Changing an antibody interface with mouse Contactin-5

Target, a fibronectin type-III domain of mouse Contactin-5: PPGVVIVEEITESTATLSWSPATDNHSPISSYNLQARSPFSLGWQTVKTVPEVITGDMESAMAVDLNPWVEYEFRVVATNPIGTGDPSIPSRMIRTNEA

Starting antibody Fv: VH: QVQLPESGPRLVKPSETLSLTCSVSGESIDSDNGWWTWIRQHPGKGLEWIGNIYGSGSTNYSPSLKTRLTISIDTSKNQFYLRLNSATAADTAVYYCARIENSYDSDGILIYTIGVWGQGTTVTVSS VL: DIVMTQSPLSLPVTPGEPASISCRSSQSLLDFDGRSFVDWYLQKPGQSPQLLIYLVSKRASGVPDRFSGSGSGTYFTLKISRVEAEDVGVYYCMQAFQMPPTFGQGTKVEIK

Backbone model:
């Protein structure tokens, strides 16, 4: 699985996130899927990102369209040609800024 | 104490829009912790989550209903609404509005539960 | 969607005796930190559902300690150590691990 997600920066509607690549050396990572938990999403849900597609060589992305003044946890899930791996350790819980 | 009575027509004809109102009392609907939800209970089946709305108007819908579903809020009336277009017999159910509640466990992890439920209103979709 | 399957669907009980209800998920609900996001609701006759247990094993406010929850991963259990007449109703498990949240089909507990 990828390393723990770090929240680098947060606004009222975005969060910039980074992670360490998964260490599996059997099959290269094709893509990442960024997910969040919040009261809005009663469970893990894929969030919209910039870039929209997170390629396997990327270690960072920005979650967009977040709700202001809401607490979020973030995680990433890696996918390779064989399938989808276990999720990363989630980020620390962090609240978006007020609008 | 928060109360969430549901209201609306009990009989809806097929292909028409199912419309319900949840009247919130005991709390302002646009409070910082105001996560409002619709859940329905089908005859002979179980409970199904429909969707949520936050006080700012942001919504999150069940994927199976998303194309027919609108949830909206009117802060001046302290109400939120369910509209489900193109009703079919499969939409016959008891409809509940509810409030999602936050709590922290001993490790500081935020937990979300459906803590306050309305009394429910039965809607039948039939000719 | 994650399917939650309850067993039994009907559970006739004798007051004073224990009761047990199981719930199985179609995929693991185990998060990295060992948490499983499973809640239990009770719907008493003529009433709305009410939260009974959250986070697998934690009792909601006002819930008697004869109710307990356990489990991990894909298999979860609600136990009533000694059933009382007021415990009749339909019990639902729910996962809040992955959107959309989904409920089991319900277990009707009634006095035999």
């Amino acid at each position: 699985p990828p390393g723990v997600v770090i929240v680098e920066e947060i606004t009222e509607s975005t969060a910039t996130l980074s992670w360490s690549p998964a260490t599996d050396n059997h099959s290269p990572i094709s893509s990442y899927n960024l997910q969040a938990r919040s009261p809005f999403s009663l469970g893990w849900q894929t969030v919209k990102t910039v870039p929209e597609v997170i390629t396997g060589d990327m270690e960072s992305a920005m979650a967009v369209d977040l709700n202001p003044w809401v607490e979020y946890e973030f995680r990433v899930v890696a996918t390779n040609p064989i399938g989808t791996g276990d999720p990363s350790i989630p980020s620390r819980m962090i609240r978006t800024n007020e609008a | 104490q928060v109360q969430l009575p549901e209201s609306g027509p009990r009989l809806v004809k097929p292909s028409e829009t199912l419309s319900l109102t949840c009247s919130v009392s005991g709390e302002s609907i646009d409070s910082d912790n105001g996560w409002w939800t619709w859940i329905r209970q089908h005859p002979g089946k179980g409970l199904e989550w429909i969707g949520n709305i936050y006080g700012s108007g942001s919504t999150n819908y069940s994927p199976s209903l998303k194309t027919r579903l609108t949830i909206s809020i009117d802060t001046s009336k302290n109400q939120f609404y369910l509209r489900l277009n193109s009703a079919t017999a499969a939409d016959t159910a008891v409809y509940y509005c509810a409030r999602i509640e936050n709590s922290y466990d001993s490790d500081g992890i935020l937990i979300y539960t459906i803590g306050v439920w309305g009394q429910g209103t039965t809607v039948t979709v039939s000719s | 969607d994650i399917v939650m399957t309850q067993s039994p669907l009907s559970l006739p009980v004798t007051p004073g005796e224990p009761a047990s209800i199981s719930c199985r998920s179609s995929q693991s609900l185990l998060d990295f930190d060992g948490r499983s996001f499973v809640d239990w609701y009770l719907q008493k006759p003529g009433q709305s559902p009410q939260l009974l247990i959250y986070l697998v094993s934690k009792r909601a406010s006002g819930v008697p300690d004869r109710f307990s929850g356990s489990g991990s991963g894909t298999y979860f259990t609600l136990k009533i150590s000694r059933v009382e007449a007021e415990d009749v109703g339909v019990y639902y498990c729910m996962q809040a691990f992955q959107m959309p949240p989904t409920f089991g089909q319900g277990t009707k507990v009634e006095i035999k």

The site includes the target stretch from R37 to Q45, with hydrophobic P39, F40, L42 and W44. Around it lie N67 to V70, the charged strand residues E71, E73 and R75, and loop residues P87 to P90.

Antibody residues are marked HC (heavy chain) or LC (light chain), and unmarked residues are the target's. Numbering is sequential along each chain. Every structure and outcome here is computed, not measured.

1. Problem: The starting Fv is the first working design. A mutant changes HC Y to L at position 54 and LC F to L at position 37, whose rings touch target V70 and R37 respectively. What follows? Solution: The pair is predicted to be very damaging and is dropped. No reliable pose emerges. Leucine may not replace a broad aromatic face, but either change could be responsible.

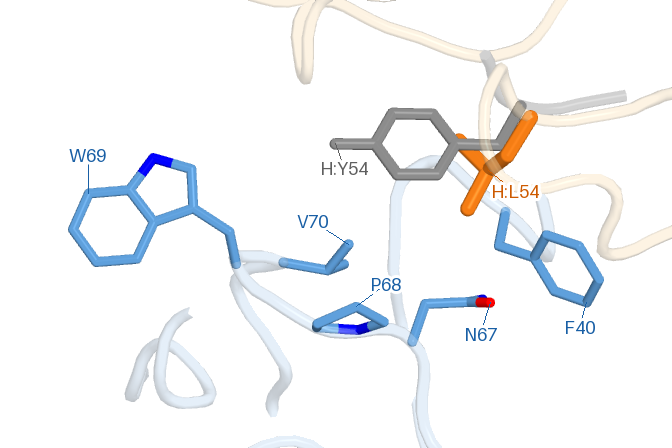
HC Y to L at position 54, overlaid on the earlier pose near F40, N67 and V70, with the old side chain gray, the new orange and target residues blue. Throughout, dashed lines are the polar contacts of just the one model drawn; the discussion ignores those that don't recur across predictions.

2. Problem: Change HC Y to R at position 112, LC D to N at position 31 and LC Q to E at position 98. The tyrosine lies against R37 to P39, the aspartate pairs with R75, and the glutamine grazes G43 and W44. How does this mutant fare? Solution: It is expected to hurt badly and cannot be placed confidently. Adding positive charge near R37 and removing the charged partner of R75 are both plausible costs.

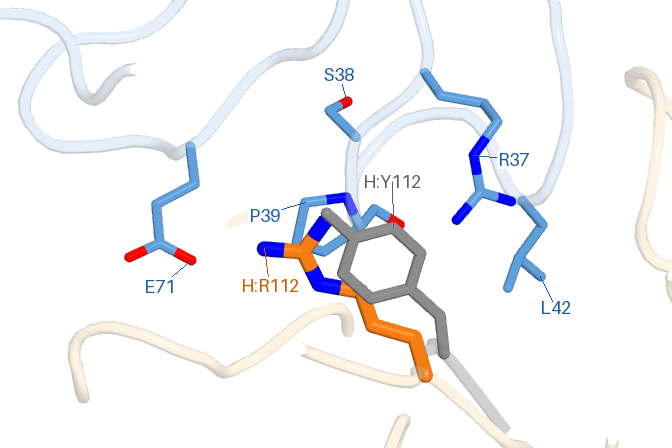
HC Y to R at position 112, overlaid on the earlier pose near R37, S38 and P39.

3. Problem: Change HC S to N at position 58 and LC F to Y at position 37. The serine hydrogen-bonds to N67, and the phenylalanine rests on R37. What happens? Solution: Both are predicted to be tolerated, without gain, so the working design stands. HC N58 keeps the bond to N67, while LC Y37 keeps the packing and adds a hydrogen bond to R37. These conservative changes seem to preserve the original roles.

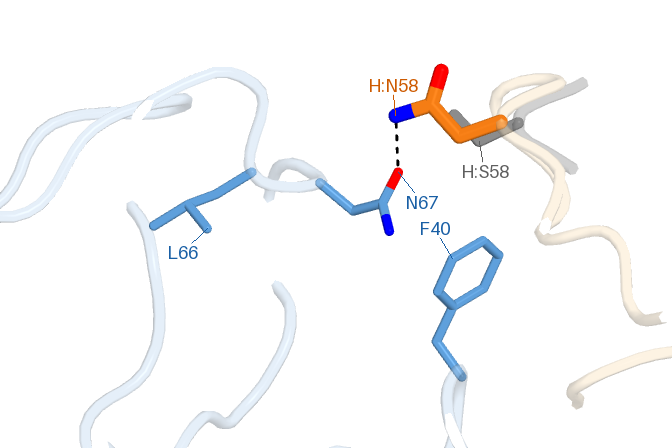
HC S to N at position 58, with F40, L66 and N67.

4. Problem: Change HC D to S at position 32, which touches W69, and HC Y to F at position 112, which covers R37 to P39 from CDR-H3. What is the effect? Solution: The mutant is expected to help and becomes the working design. HC S32 has no stable contact, while HC F112 meets S38, P39, S41 and L42. Losing the hydroxyl may let the ring settle against this partly hydrophobic loop, though neither change is tested alone.

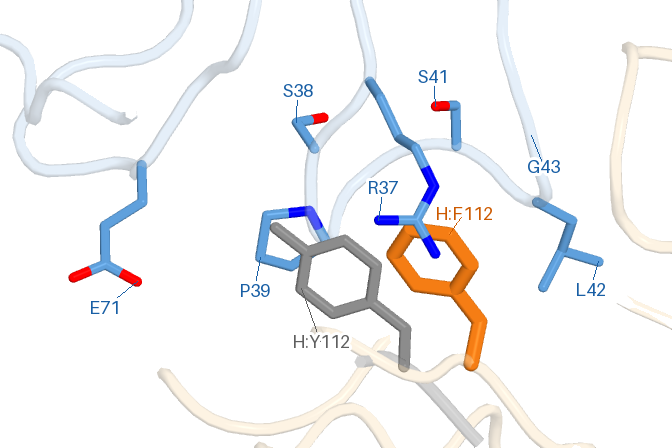
HC Y to F at position 112, with S38, P39, S41 and L42.

5. Problem: Change HC S to D at position 32, HC S to Y at position 103 and LC F to S at position 32. Neither HC serine has a stable contact, and the phenylalanine touches I89 and P90. What results? Solution: The combination is predicted to be advantageous, and all three changes carry forward. The restored HC D32 regains W69, although near like-charged E98, and HC Y103 has no lasting contact. LC S32 still touches I89 and hydrogen-bonds to the P87 backbone. A small hydroxyl side chain may suit this loop, but its share is uncertain.

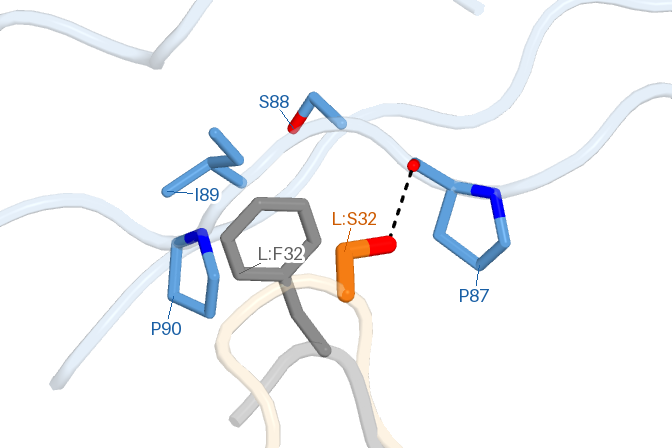
LC F to S at position 32, with P87 to P90.

6. Problem: Change HC N to V at position 60 and LC S to E at position 32. The asparagine hydrogen-bonds to Q45 and the F40 backbone, and the serine to the P87 backbone. How does the mutant compare? Solution: It is expected to hurt greatly. HC V60 touches F40 but cannot form those bonds, and LC E32 lies along P87 to I89, close to acidic D86. Lost hydrogen bonds and repulsion could both contribute.

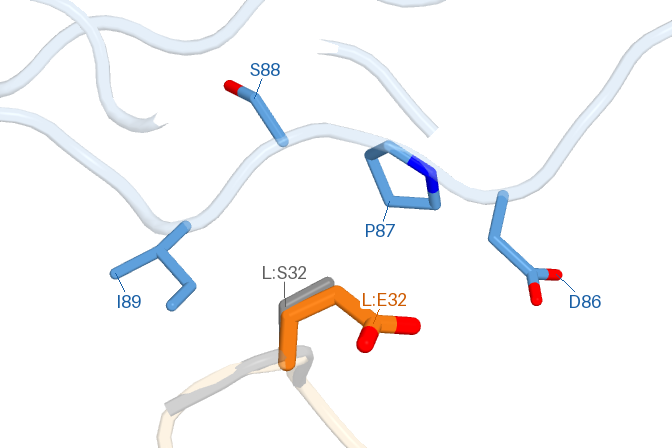
LC S to E at position 32, with D86 to I89.

7. Problem: Change HC D to N at position 32, which touches W69 near E98, and LC F to G at position 97, which meets W44 through packing and a backbone hydrogen bond. What follows? Solution: The pair is predicted to be tolerated, leaving the working design as it is. HC N32 keeps W69 without the like-charge pairing. LC G97 loses the packing but retains the backbone bond, suggesting that the ring is dispensable, unless the two effects cancel.

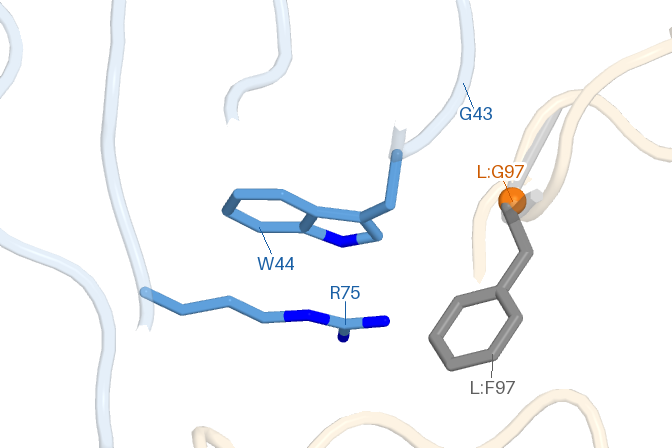
LC F to G at position 97, with G43, W44 and R75.

8. Problem: In CDR-L3, change LC A to Q at position 96 and LC Q to L at position 98. The alanine's backbone bonds to R37, and the glutamine only brushes G43 and W44. What happens? Solution: This mutant is predicted to be advantageous and becomes the working design. LC Q96 keeps the backbone bond, adds a side-chain bond to R37 and reaches L42, while LC L98 rests against W44. A neutral partner for arginine and a hydrophobic one for tryptophan plausibly explain the joint gain.

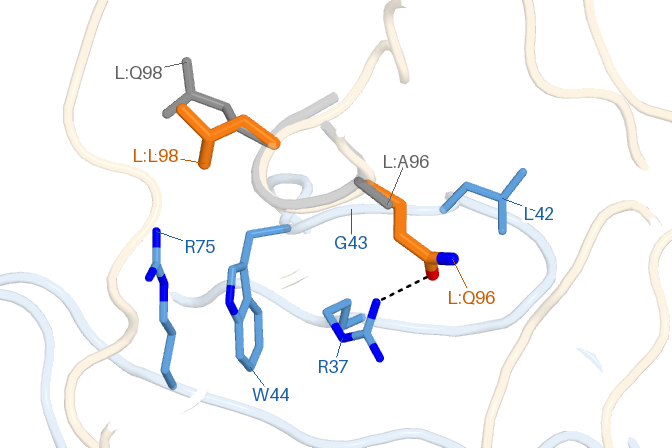
LC A to Q at position 96 and Q to L at position 98, with R37, L42 and W44.

9. Problem: Change HC N to D at position 52 and LC S to Y at position 32. The asparagine bonds to the F40 backbone, and the serine to the backbone of P87 and S88. What is the effect? Solution: The changes are expected to hurt severely, and no dependable pose results. Aspartate lacks asparagine's hydrogen-bond donor, and tyrosine may be too long to reproduce serine's bonds.

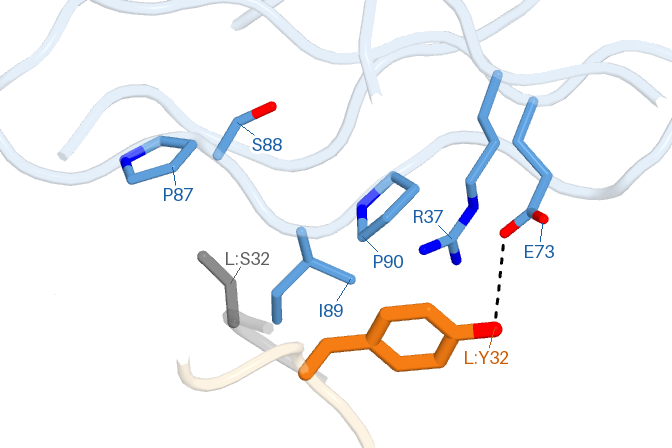
LC S to Y at position 32, with P87 to P90.

10. Problem: In the LC, change Q to L at position 96, L to A at position 98 and P to L at position 101. The glutamine meets R37 and L42, the leucine W44, and the proline L42. How does this fare? Solution: It is predicted to be highly damaging, with no trustworthy pose. Possible causes include a lost bond to R37, less cover for W44 and a loop loosened by removing proline.

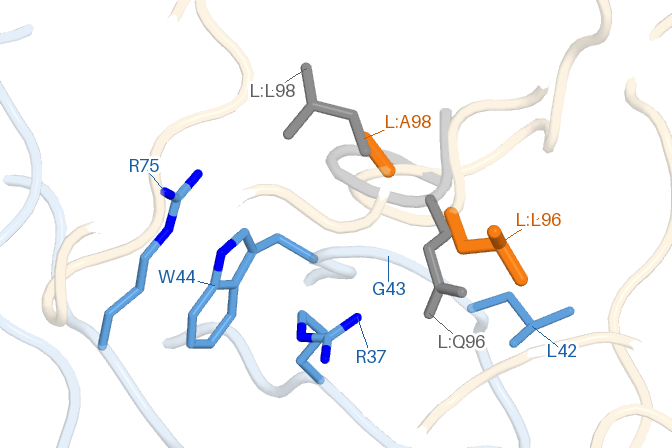
LC Q to L at position 96 and L to A at position 98, overlaid on the earlier pose near R37, L42 and W44.

11. Problem: Change LC Q to E at position 96 and LC P to I at position 101. Both old residues touch L42, and the glutamine also bonds to R37. What results? Solution: The mutant is expected to hurt badly. LC E96 forms a salt bridge with R37 but leaves L42, LC I101 still touches L42, and HC N102 loses P39. These contacts do not readily explain so large a drop. Altered loop shape or the cost of burying a charge might.

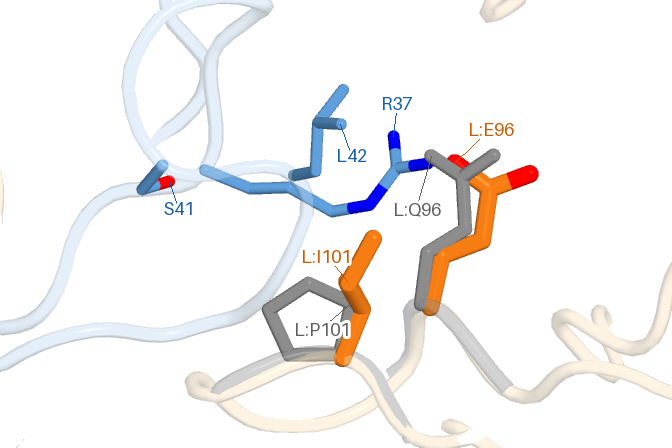
LC Q to E at position 96 and P to I at position 101, with R37, S41 and L42.

12. Problem: Change LC S to D at position 32, which bonds to the P87 and S88 backbone, and LC F to I at position 37, which lies against R37. What happens? Solution: The pair is predicted to be strongly damaging. LC D32 loses those bonds and approaches D86, probably meeting repulsion. LC I37 still touches R37, but may support its flat charged group less well than a ring.

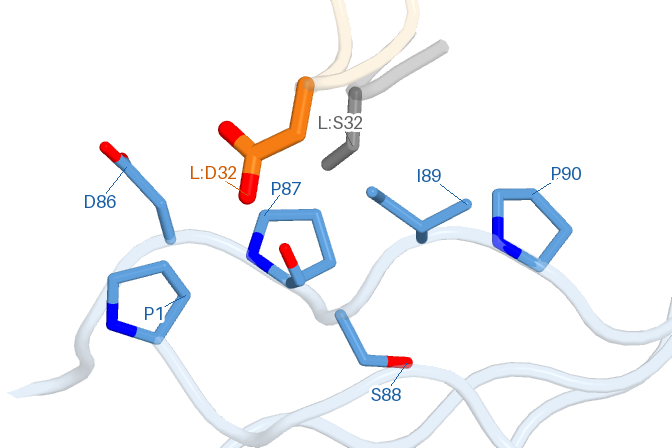
LC S to D at position 32, with D86 to P90.

13. Problem: Change LC R to Q at position 35 and LC F to E at position 37. The arginine pairs with E73 while close to target R37, on which the phenylalanine rests. How does this compare? Solution: It is expected to hurt greatly. LC Q35 has no stable contact, LC E37 forms a salt bridge with R37, and HC contacts with N67, P68 and W69 disappear. The new charge pair apparently cannot replace the old pair and the ring.

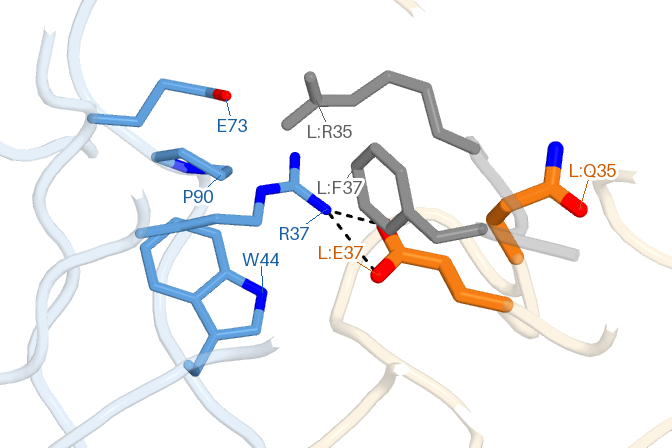
LC F to E at position 37 and R to Q at position 35, with target R37, W44 and E73.

14. Problem: In the LC, change S to K at position 32, F to T at position 97 and P to L at position 101. These residues touch P87 to I89, W44 and L42 respectively. What follows? Solution: The mutant is predicted to be severely damaging, and its pose is uncertain. Because glycine is tolerated at LC position 97 in mutant 7, losing the serine or proline seems the likelier cause.

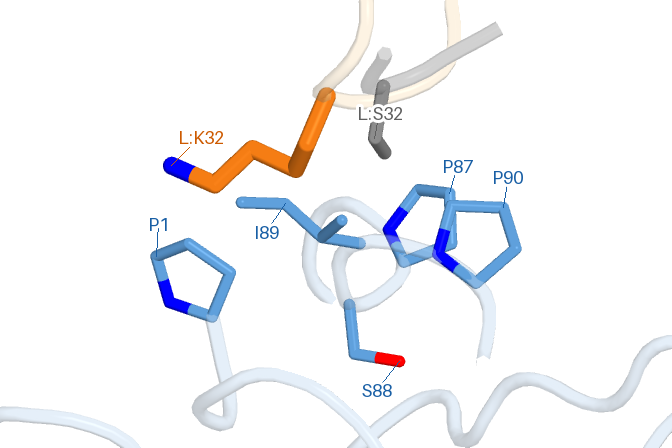
LC S to K at position 32, with P87 to P90.

15. Problem: Change HC S to T at position 58, HC N to F at position 102 and LC D to E at position 31. The serine meets F40 and N67, the asparagine touches P39 and bonds to E71, and the aspartate engages W44 and R75. What is the effect? Solution: The mutant is expected to hurt and is not kept. HC T58 and LC E31 retain their partners, while HC F102 keeps P39 but loses the E71 bond. That loss is a plausible cause, though it is not isolated.

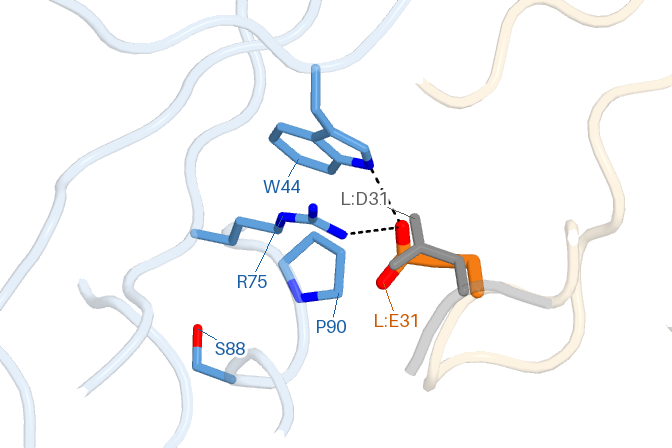
LC D to E at position 31, with W44, R75 and P90.

The best design is mutant 8, predicted to be far better than the start, with moderate confidence in its modelled interface. It carries HC Y103 and F112, and LC S32, Q96 and L98.

Final sequence: VH: QVQLPESGPRLVKPSETLSLTCSVSGESIDSDNGWWTWIRQHPGKGLEWIGNIYGSGSTNYSPSLKTRLTISIDTSKNQFYLRLNSATAADTAVYYCARIENYYDSDGILIFTIGVWGQGTTVTVSS VL: DIVMTQSPLSLPVTPGEPASISCRSSQSLLDSDGRSFVDWYLQKPGQSPQLLIYLVSKRASGVPDRFSGSGSGTYFTLKISRVEAEDVGVYYCMQQFLMPPTFGQGTKVEIK

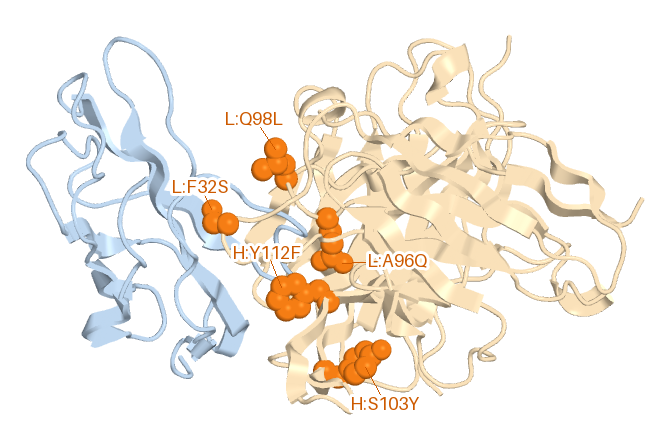
The final complex, with the target pale blue, the antibody pale orange and side chains that differ from the start as orange spheres.

The predictions favor hydrophobic cover for the target's P39 to W44 loop, supplied by HC W35, Y54, I100 and F112 and by LC L98 and P101. Around it they favor neutral hydrogen-bonding groups: HC N52 and N60 for the F40 backbone, HC N102 for E71, and the small LC S32 for the P87 and S88 backbone. Target R37 appears best served by an aromatic ring at LC position 37 and glutamine at LC position 96, while LC D31 and LC R35 pair with R75 and E73.

The predictions disfavor charged or bulky residues at LC position 32, nonaromatic residues at LC position 37, and replacing LC P101 or those HC asparagines. A new salt bridge to R37 is no assurance of a gain. Since every mutant combines changes, each preference for a single position remains an inference.